# Nanobody designs against the Pseudomonas carbon storage regulator

The starting design was a 126-residue nanobody, modelled against the carbon storage regulator of Pseudomonas. The structures were computed, so every effect on binding described here is a prediction and not a measurement.

Target sequence: MPLVLTRRSGESLFLHMHPDADQAQLLKKLATTGIEIRLGEITGSQARIHISAPDDISVQREELLWK

Starting nanobody: QVQLQESGGGLVQAGGSLRLSCAASGSTVGDSPIGWYRQAPGKEREFVAGIASTGRGTYADSVKGRFTISRDNAKNTVYLQMNSLKPEDTAVYYCAVIEPTGSRPSREDTDVTYYWGQGTQVTVSS

Folding the sequences together gives this model.
């Protein structure tokens, strides 16, 4: 099931390899199924972003880094 | 293991400028996100400015237009240029390397780890 987040213009998401990742297996998944980032519904100044990625990829909204 | 050392603090009159440096040793910080935070006596540590892995800067509203964050990867150093300083900018300034930790893409990752420097005092007199 994809992760769904909202972003406004100028806002970022970061994708990182999870520290526990099996790196060889992750590279294989990236080489085959990859990562899908789909722009969904845009309502006013916000867009829905749908992310489908291997389980060993963590997703982070940028503003959470600065707290 | 990375070690961070802030420098460039001191006493300055209101309206003046200082440039803080955050030098890393022990390993390179590369493109890791790096933040500047500050803590005034009796207050909680607060975010001042951050530089993302892409080099893009983010600023607290109270410092926008006055402070600029930058990175020199050849020197393994991040800078905070502070202009038009005000007495309310008085604080100990800390830099931190920021690492996301601990979560999976089926849920938004909210875990981060901070590796803090030792701090440098900035005092702005009227």
């Amino acid at each position: 099931m994809p992760l769904v987040l909202t972003r406004r213009s100028g806002e970022s998401l970061f994708l990182h390899m999870h520290p526990d990742a099996d790196q060889a297996q992750l590279l294989k998944k990236l080489a085959t199924t990859g990562i899908e980032i789909r722009l969904g519904e845009i309502t006013g100044s916000q867009a829905r972003i749908h992310i489908s990625a291997p389980d060993d990829i963590s997703v982070q909204r940028e503003e959470l880094l600065w707290k | 293991q990375v070690q961070l050392q802030e420098s460039g603090g001191g006493l300055v009159q209101a309206g003046g400028s200082l440039r803080l440096s955050c030098a890393a040793s022990g390993s390179t910080v590369g493109d890791s996100p790096i933040g500047w935070y500050r803590q005034a006596p009796g207050k909680e540590r607060e975010f001042v400015a951050g530089i993302a892995s892409t080099g893009r800067g983010t600023y607290a509203d109270s410092v926008k237009g006055r402070f600029t964050i930058s990175r020199d990867n050849a020197k393994n150093t991040v800078y905070l240029q502070m202009n038009s300083l005000k007495p309310e900018d008085t604080a100990v300034y800390y830099c931190a390397v920021i690492e996301p930790t601990g979560s999976r893409p089926s849920r938004e990752d909210t875990d981060v780890t901070y590796y803090w420097g030792q701090g440098t005092q900035v005092t702005v007199s009227s």

Numbering runs sequentially along each chain and follows no antibody scheme. Nanobody Pro33, Tyr37, Phe47, Thr58 and Ile98 gathered around Trp66 in the target's terminal helix, while Arg56 of CDR2 paired with target Glu62. CDR3 ran past target His16 and His18 and joined the strand at target Val59 through the backbone of Asp109.

1. Gly102Trp + Glu108Tyr, both in CDR3, was predicted to improve binding. Glycine had only grazed target His18 and Pro19, whereas tryptophan lay against both and reached His16 and Ser58. Tyr108 traded a salt bridge with target Arg61 for a hydrogen bond and added contact with Leu3. More buried surface probably helped, though neither mutation was tested alone. This became the parent sequence.

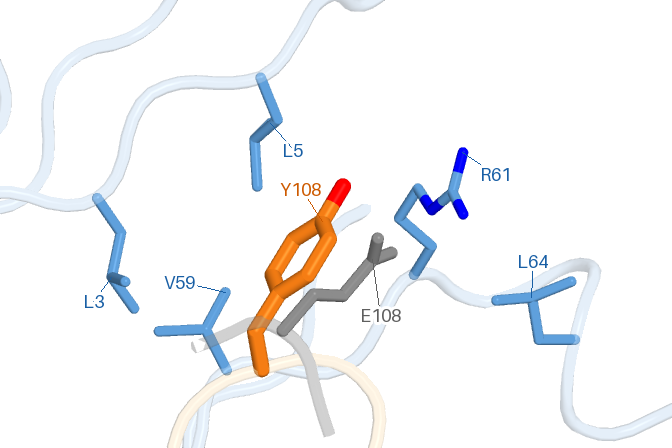
Glu108Tyr near target Leu3, Leu5 and Arg61, with the old side chain gray, the new one orange and target residues blue. These views use one predicted model apiece and draw its polar contacts as dashes; the discussion ignores those that don't recur across predictions.

2. Ile34Val + Pro100Phe was predicted to be neutral. Position 34 in CDR1 stayed at the fringe of target Trp66, while Phe100 in CDR3 spread across target His16, Gln60 and Leu65. Contacts lost elsewhere in the loop may have offset that packing. The parent sequence was retained.

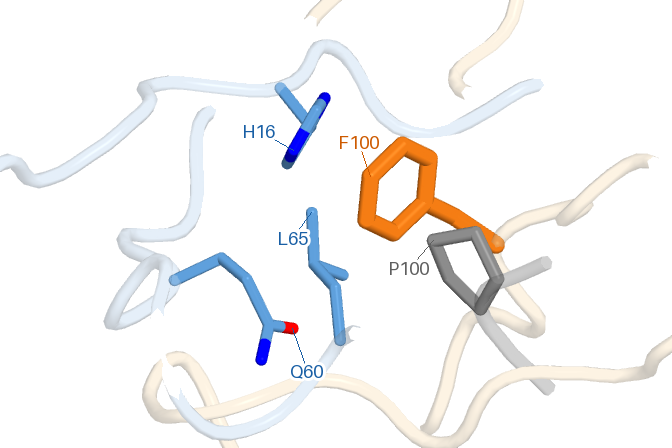
Pro100Phe with target His16, Gln60 and Leu65.

3. Trp102Ile + Asp109Trp left predicted binding about the same. Isoleucine held target His18 and Pro19 but let go of His16 and Ser58, which Trp109 then covered. Position 109 kept its backbone bond to target Val59 and lost its salt bridge to Arg61. One ring may have stood in for the other, and neither mutation was kept.

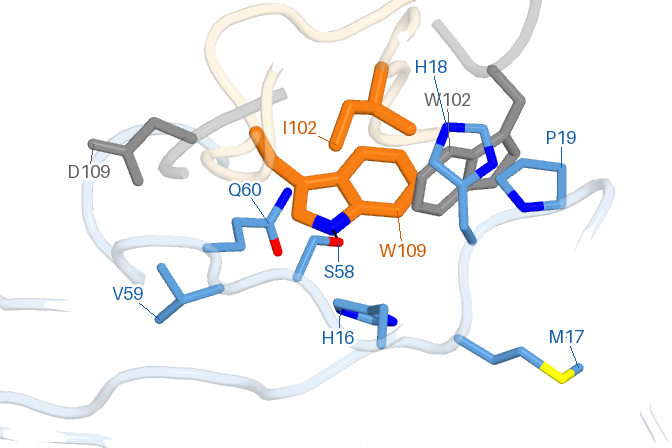
Asp109Trp and Trp102Ile with target His16, His18, Pro19 and Ser58 to Gln60.

4. Thr58Arg + Pro105Arg + Thr110Pro was predicted to be beneficial. Arg58 in CDR2 stayed against target Trp66 without threonine's hydrogen bond to Glu62, and Arg105 found no lasting partner. Pro110 settled against target Gln60, while nanobody Arg107 gained hydrogen bonds to the backbone of target Pro54, Asp55 and Ile57. A better-seated CDR3 was a plausible cause. All three mutations entered the parent sequence.

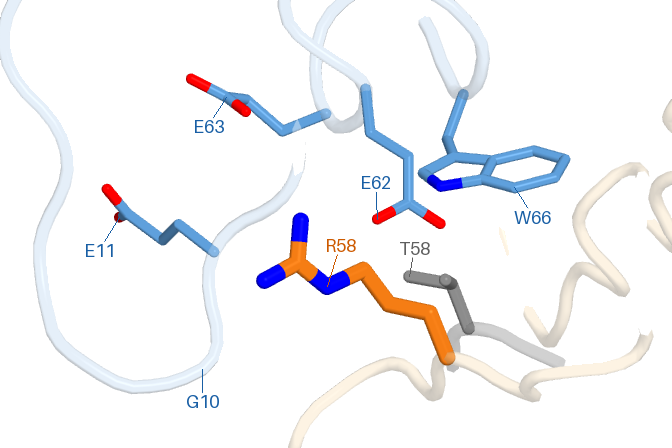
Thr58Arg near target Glu62, Glu63 and Trp66.

5. The design with Trp102His + Pro110Leu was predicted to bind worse. The smaller histidine retained target His18 and Pro19 but gave up His16, Met17 and Ser58. Leu110 reached target His16 and Ser58, apparently without making up for the lost tryptophan or proline. Both mutations were dropped.

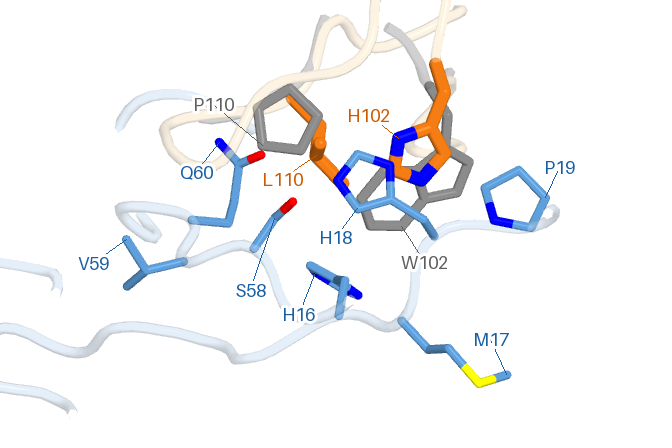
Trp102His and Pro110Leu with target His16 to Pro19 and Ser58 to Gln60.

6. Ile34Leu + Arg107Gln was predicted to impair binding. Position 34 remained peripheral. Glutamine preserved arginine's hydrogen bonds to the target backbone but could not form its salt bridge with target Asp55, suggesting that the charge mattered. The parent sequence stood.

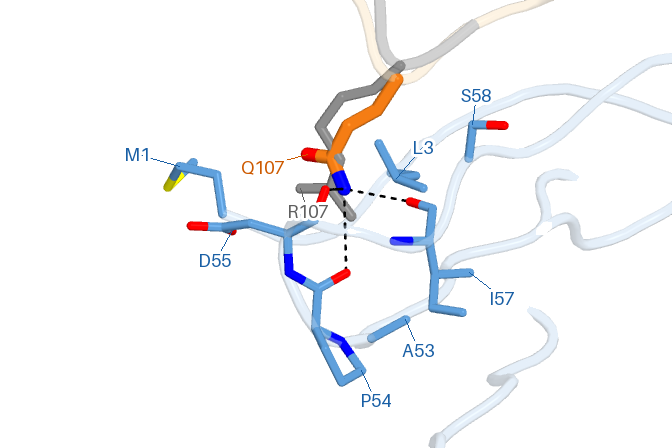
Arg107Gln near target Leu3 and Ala53 to Asp55.

7. Ser103Tyr + Tyr108Thr was predicted to be deleterious and was not kept. Serine had skimmed target His18, and Tyr103 made no persistent contact. Thr108 still met target Leu3 but lost Val59 and the hydrogen bond to the Val4 backbone, probably because it was too short. Neighbouring Arg107 also shed backbone hydrogen bonds to the target.

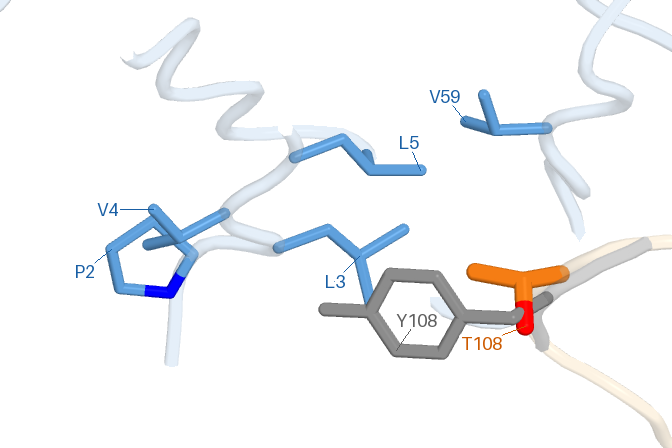
Tyr108Thr with target Pro2 to Leu5 and Val59.

8. With Pro100Phe + Tyr114Lys, the nanobody was predicted to bind better. Phe100 again extended from target His16 to Gln60 and Leu65. Lys114, at the end of CDR3, kept a hydrogen bond to the target backbone at Lys67 but not at Leu65, and nanobody Arg105 now engaged target His18 and Asp56. Since Phe100 had appeared in a neutral design, the gain may have depended on Lys114 or the altered background. Both mutations joined the parent sequence.

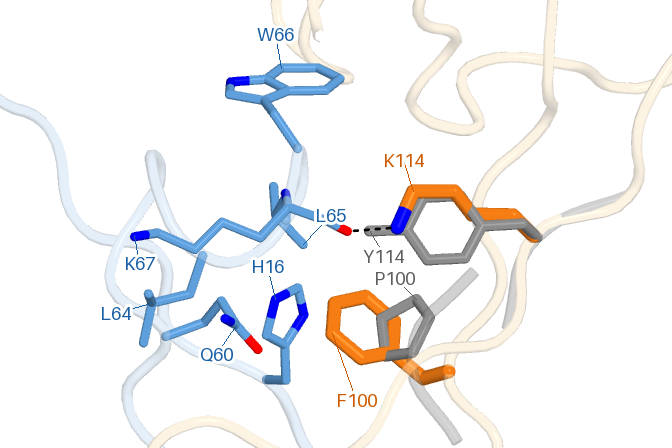
Tyr114Lys and Pro100Phe with target His16, Gln60 and Leu64 to Lys67.

9. Ile34Val + Arg104Thr was predicted to be beneficial and was carried forward. Val34 remained marginal to target Trp66, and Thr104 brushed His18 where arginine had held nothing steadily. Elsewhere, nanobody Arg58 gained contact with target Glu62 and Arg107 reached the backbone of target Ala53. The mutated residues' own contacts did not explain the result.

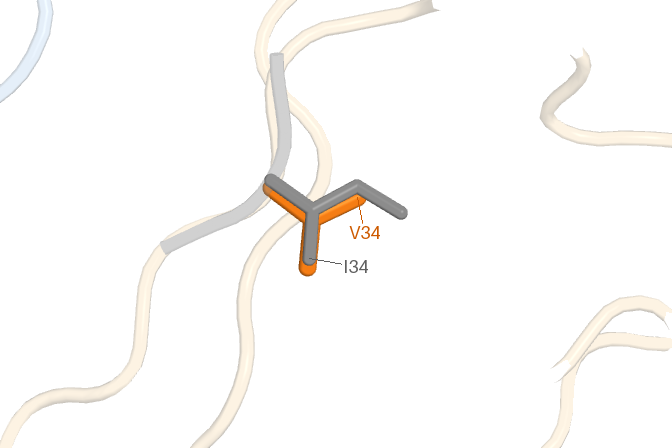
Ile34Val, with no target residue near enough to draw.

10. Gly35Ala + Asp109Trp was predicted to be strongly deleterious, leaving the parent sequence in place. Gly35 of CDR1 had sat at the edge of target Trp66, and Asp109 had bonded to target Val59 and Arg61. The new complex could not be modelled reliably. Trp109 had been tolerated alongside Ile102, so crowding with Trp102 was one possibility, and a lack of room for Ala35 was another.

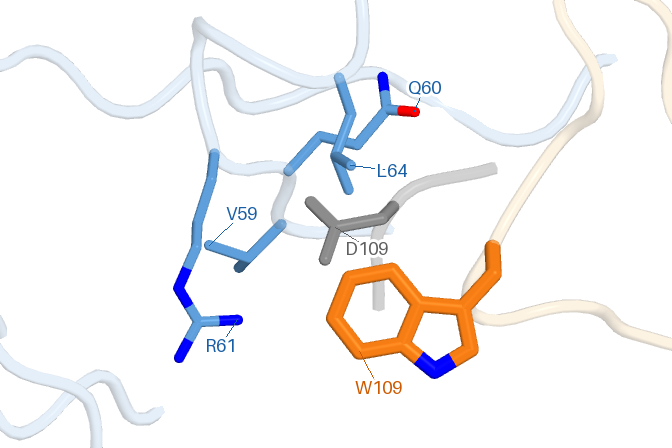
Asp109Trp with target Val59, Gln60, Arg61 and Leu64.

11. Arg58Tyr + Phe100Gly + Val112Ile was predicted to bind far worse. Tyr58 contacted target Ser12, Glu62 and Trp66 but forfeited the salt bridge that arginine had by then formed with Glu62. Gly100 vacated target His16 and Leu65, while Ile112 made only glancing contacts. The lost charge pair and ring were the likely costs, and all three mutations were discarded.

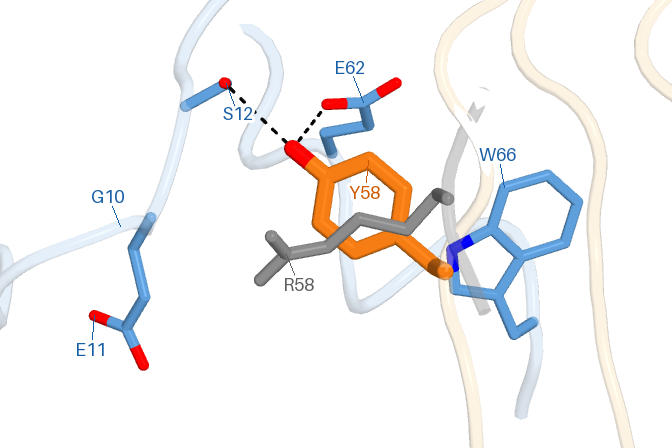
Arg58Tyr near target Gly10, Ser12, Glu62 and Trp66.

12. Trp102Phe + Arg107Tyr was predicted to impair binding severely and was set aside. Phenylalanine no longer reached target His16 or Met17. Tyr107 kept the main-chain link to target Val59 but lost the Asp55 salt bridge and the hydrogen bonds to the backbone of Met1, Ala53 to Asp55 and Ile57. A single hydroxyl presumably could not replace arginine's several donors.

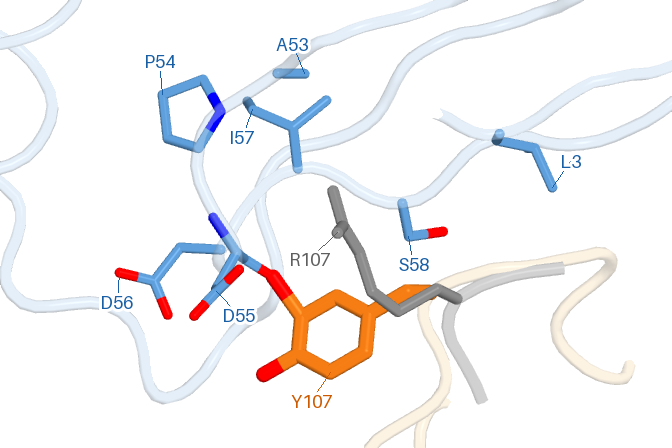
Arg107Tyr with target Leu3 and Ala53 to Ser58.

13. For Phe100His + Arg107Thr + Tyr108Trp, predicted binding was much worse. His100 exchanged packing against target Leu65 for a hydrogen bond to Gln60. Thr107 lost arginine's polar network apart from the link to target Val59, and Trp108 reached target Leu5 at the expense of Val4 and Val59. The result again pointed toward Arg107, without isolating it. The parent sequence was unchanged.

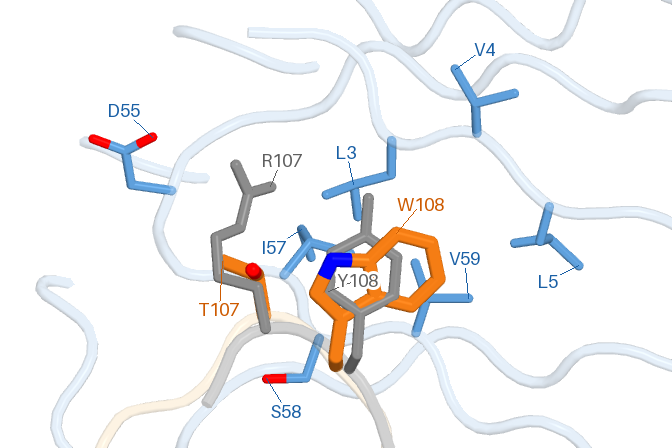
Arg107Thr and Tyr108Trp with target Leu3 to Leu5, Asp55 and Ile57 to Val59.

14. Thr54Val + Arg105Ser was predicted to be deleterious. Val54 in CDR2 lost only a faint contact with target Phe14. Ser105 abandoned both target His18 and the salt bridge with Asp56, which seemed the greater loss. Neither mutation was retained.

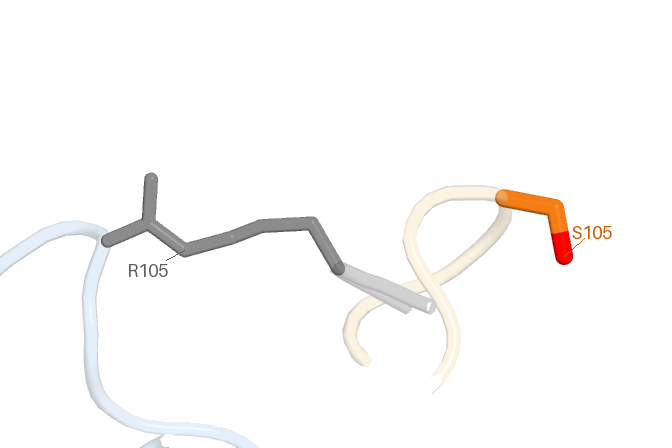
Arg105Ser, with the old binder laid onto the new pose and no target residue near enough to draw.

15. Glu99Arg + Ser106Asp was predicted to improve binding. Neither residue at CDR3 position 99 held the target, and Asp106 merely grazed target Ser58, to which serine had made a backbone hydrogen bond. The contacts offered no explanation, although an effect on loop shape was possible. This became the parent sequence.

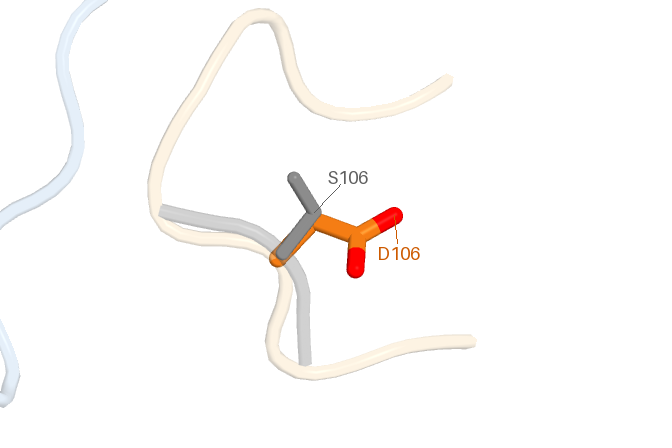
Ser106Asp, with no target residue within drawing range.

16. Trp102Gly + Arg105Tyr was predicted to bind worse and was not adopted. Glycine left target His16 and His18 and kept only a trace of contact with Pro19. Tyr105 brushed target His18 and lost arginine's salt bridges to Asp20 and Asp56. Both losses plausibly loosened the hold of CDR3 on this patch.

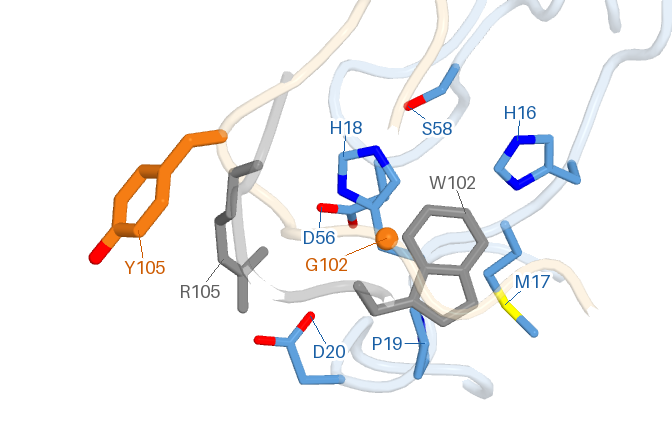
Trp102Gly and Arg105Tyr with target His16 to Asp20 and Asp56.

Design 15 was the best overall, with a confidently modelled interface and far better predicted binding than the starting design.

Final nanobody: QVQLQESGGGLVQAGGSLRLSCAASGSTVGDSPVGWYRQAPGKEREFVAGIASTGRGRYADSVKGRFTISRDNAKNTVYLQMNSLKPEDTAVYYCAVIRFTWSTRDRYDPDVTKYWGQGTQVTVSS

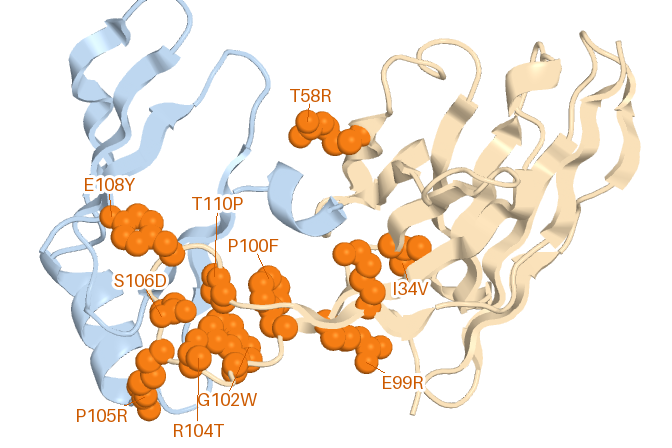
The final complex, with the target pale blue, the nanobody pale orange and side chains that differ from the start as orange spheres.

The predictions favored a nanobody that combined broad aromatic packing with arginines facing the target's acidic residues. Nanobody Pro33, Tyr37, Phe47 and Ile98 formed a hydrophobic seat for target Leu65 and Trp66. In CDR3, the favored rings were Phe100 across target His16 and Leu65, Trp102 over His16 to Pro19, and Tyr108 against Leu3 and Val59. Nanobody Arg56 and Arg58 paired with target Glu62, Arg105 with Asp20 and Asp56, and Arg107 with Asp55 and the surrounding backbone. Nanobody Asp109 linked target Val59 and Arg61, with Pro110 resting on Ser58 and Gln60.

The predictions argued against replacing Arg58, Arg105 or Arg107 with uncharged residues, shrinking the rings at 100, 102 or 108 without filling the space, and combining Ala35 with Trp109. Every design changed several residues, so these preferences remained inferences about individual positions.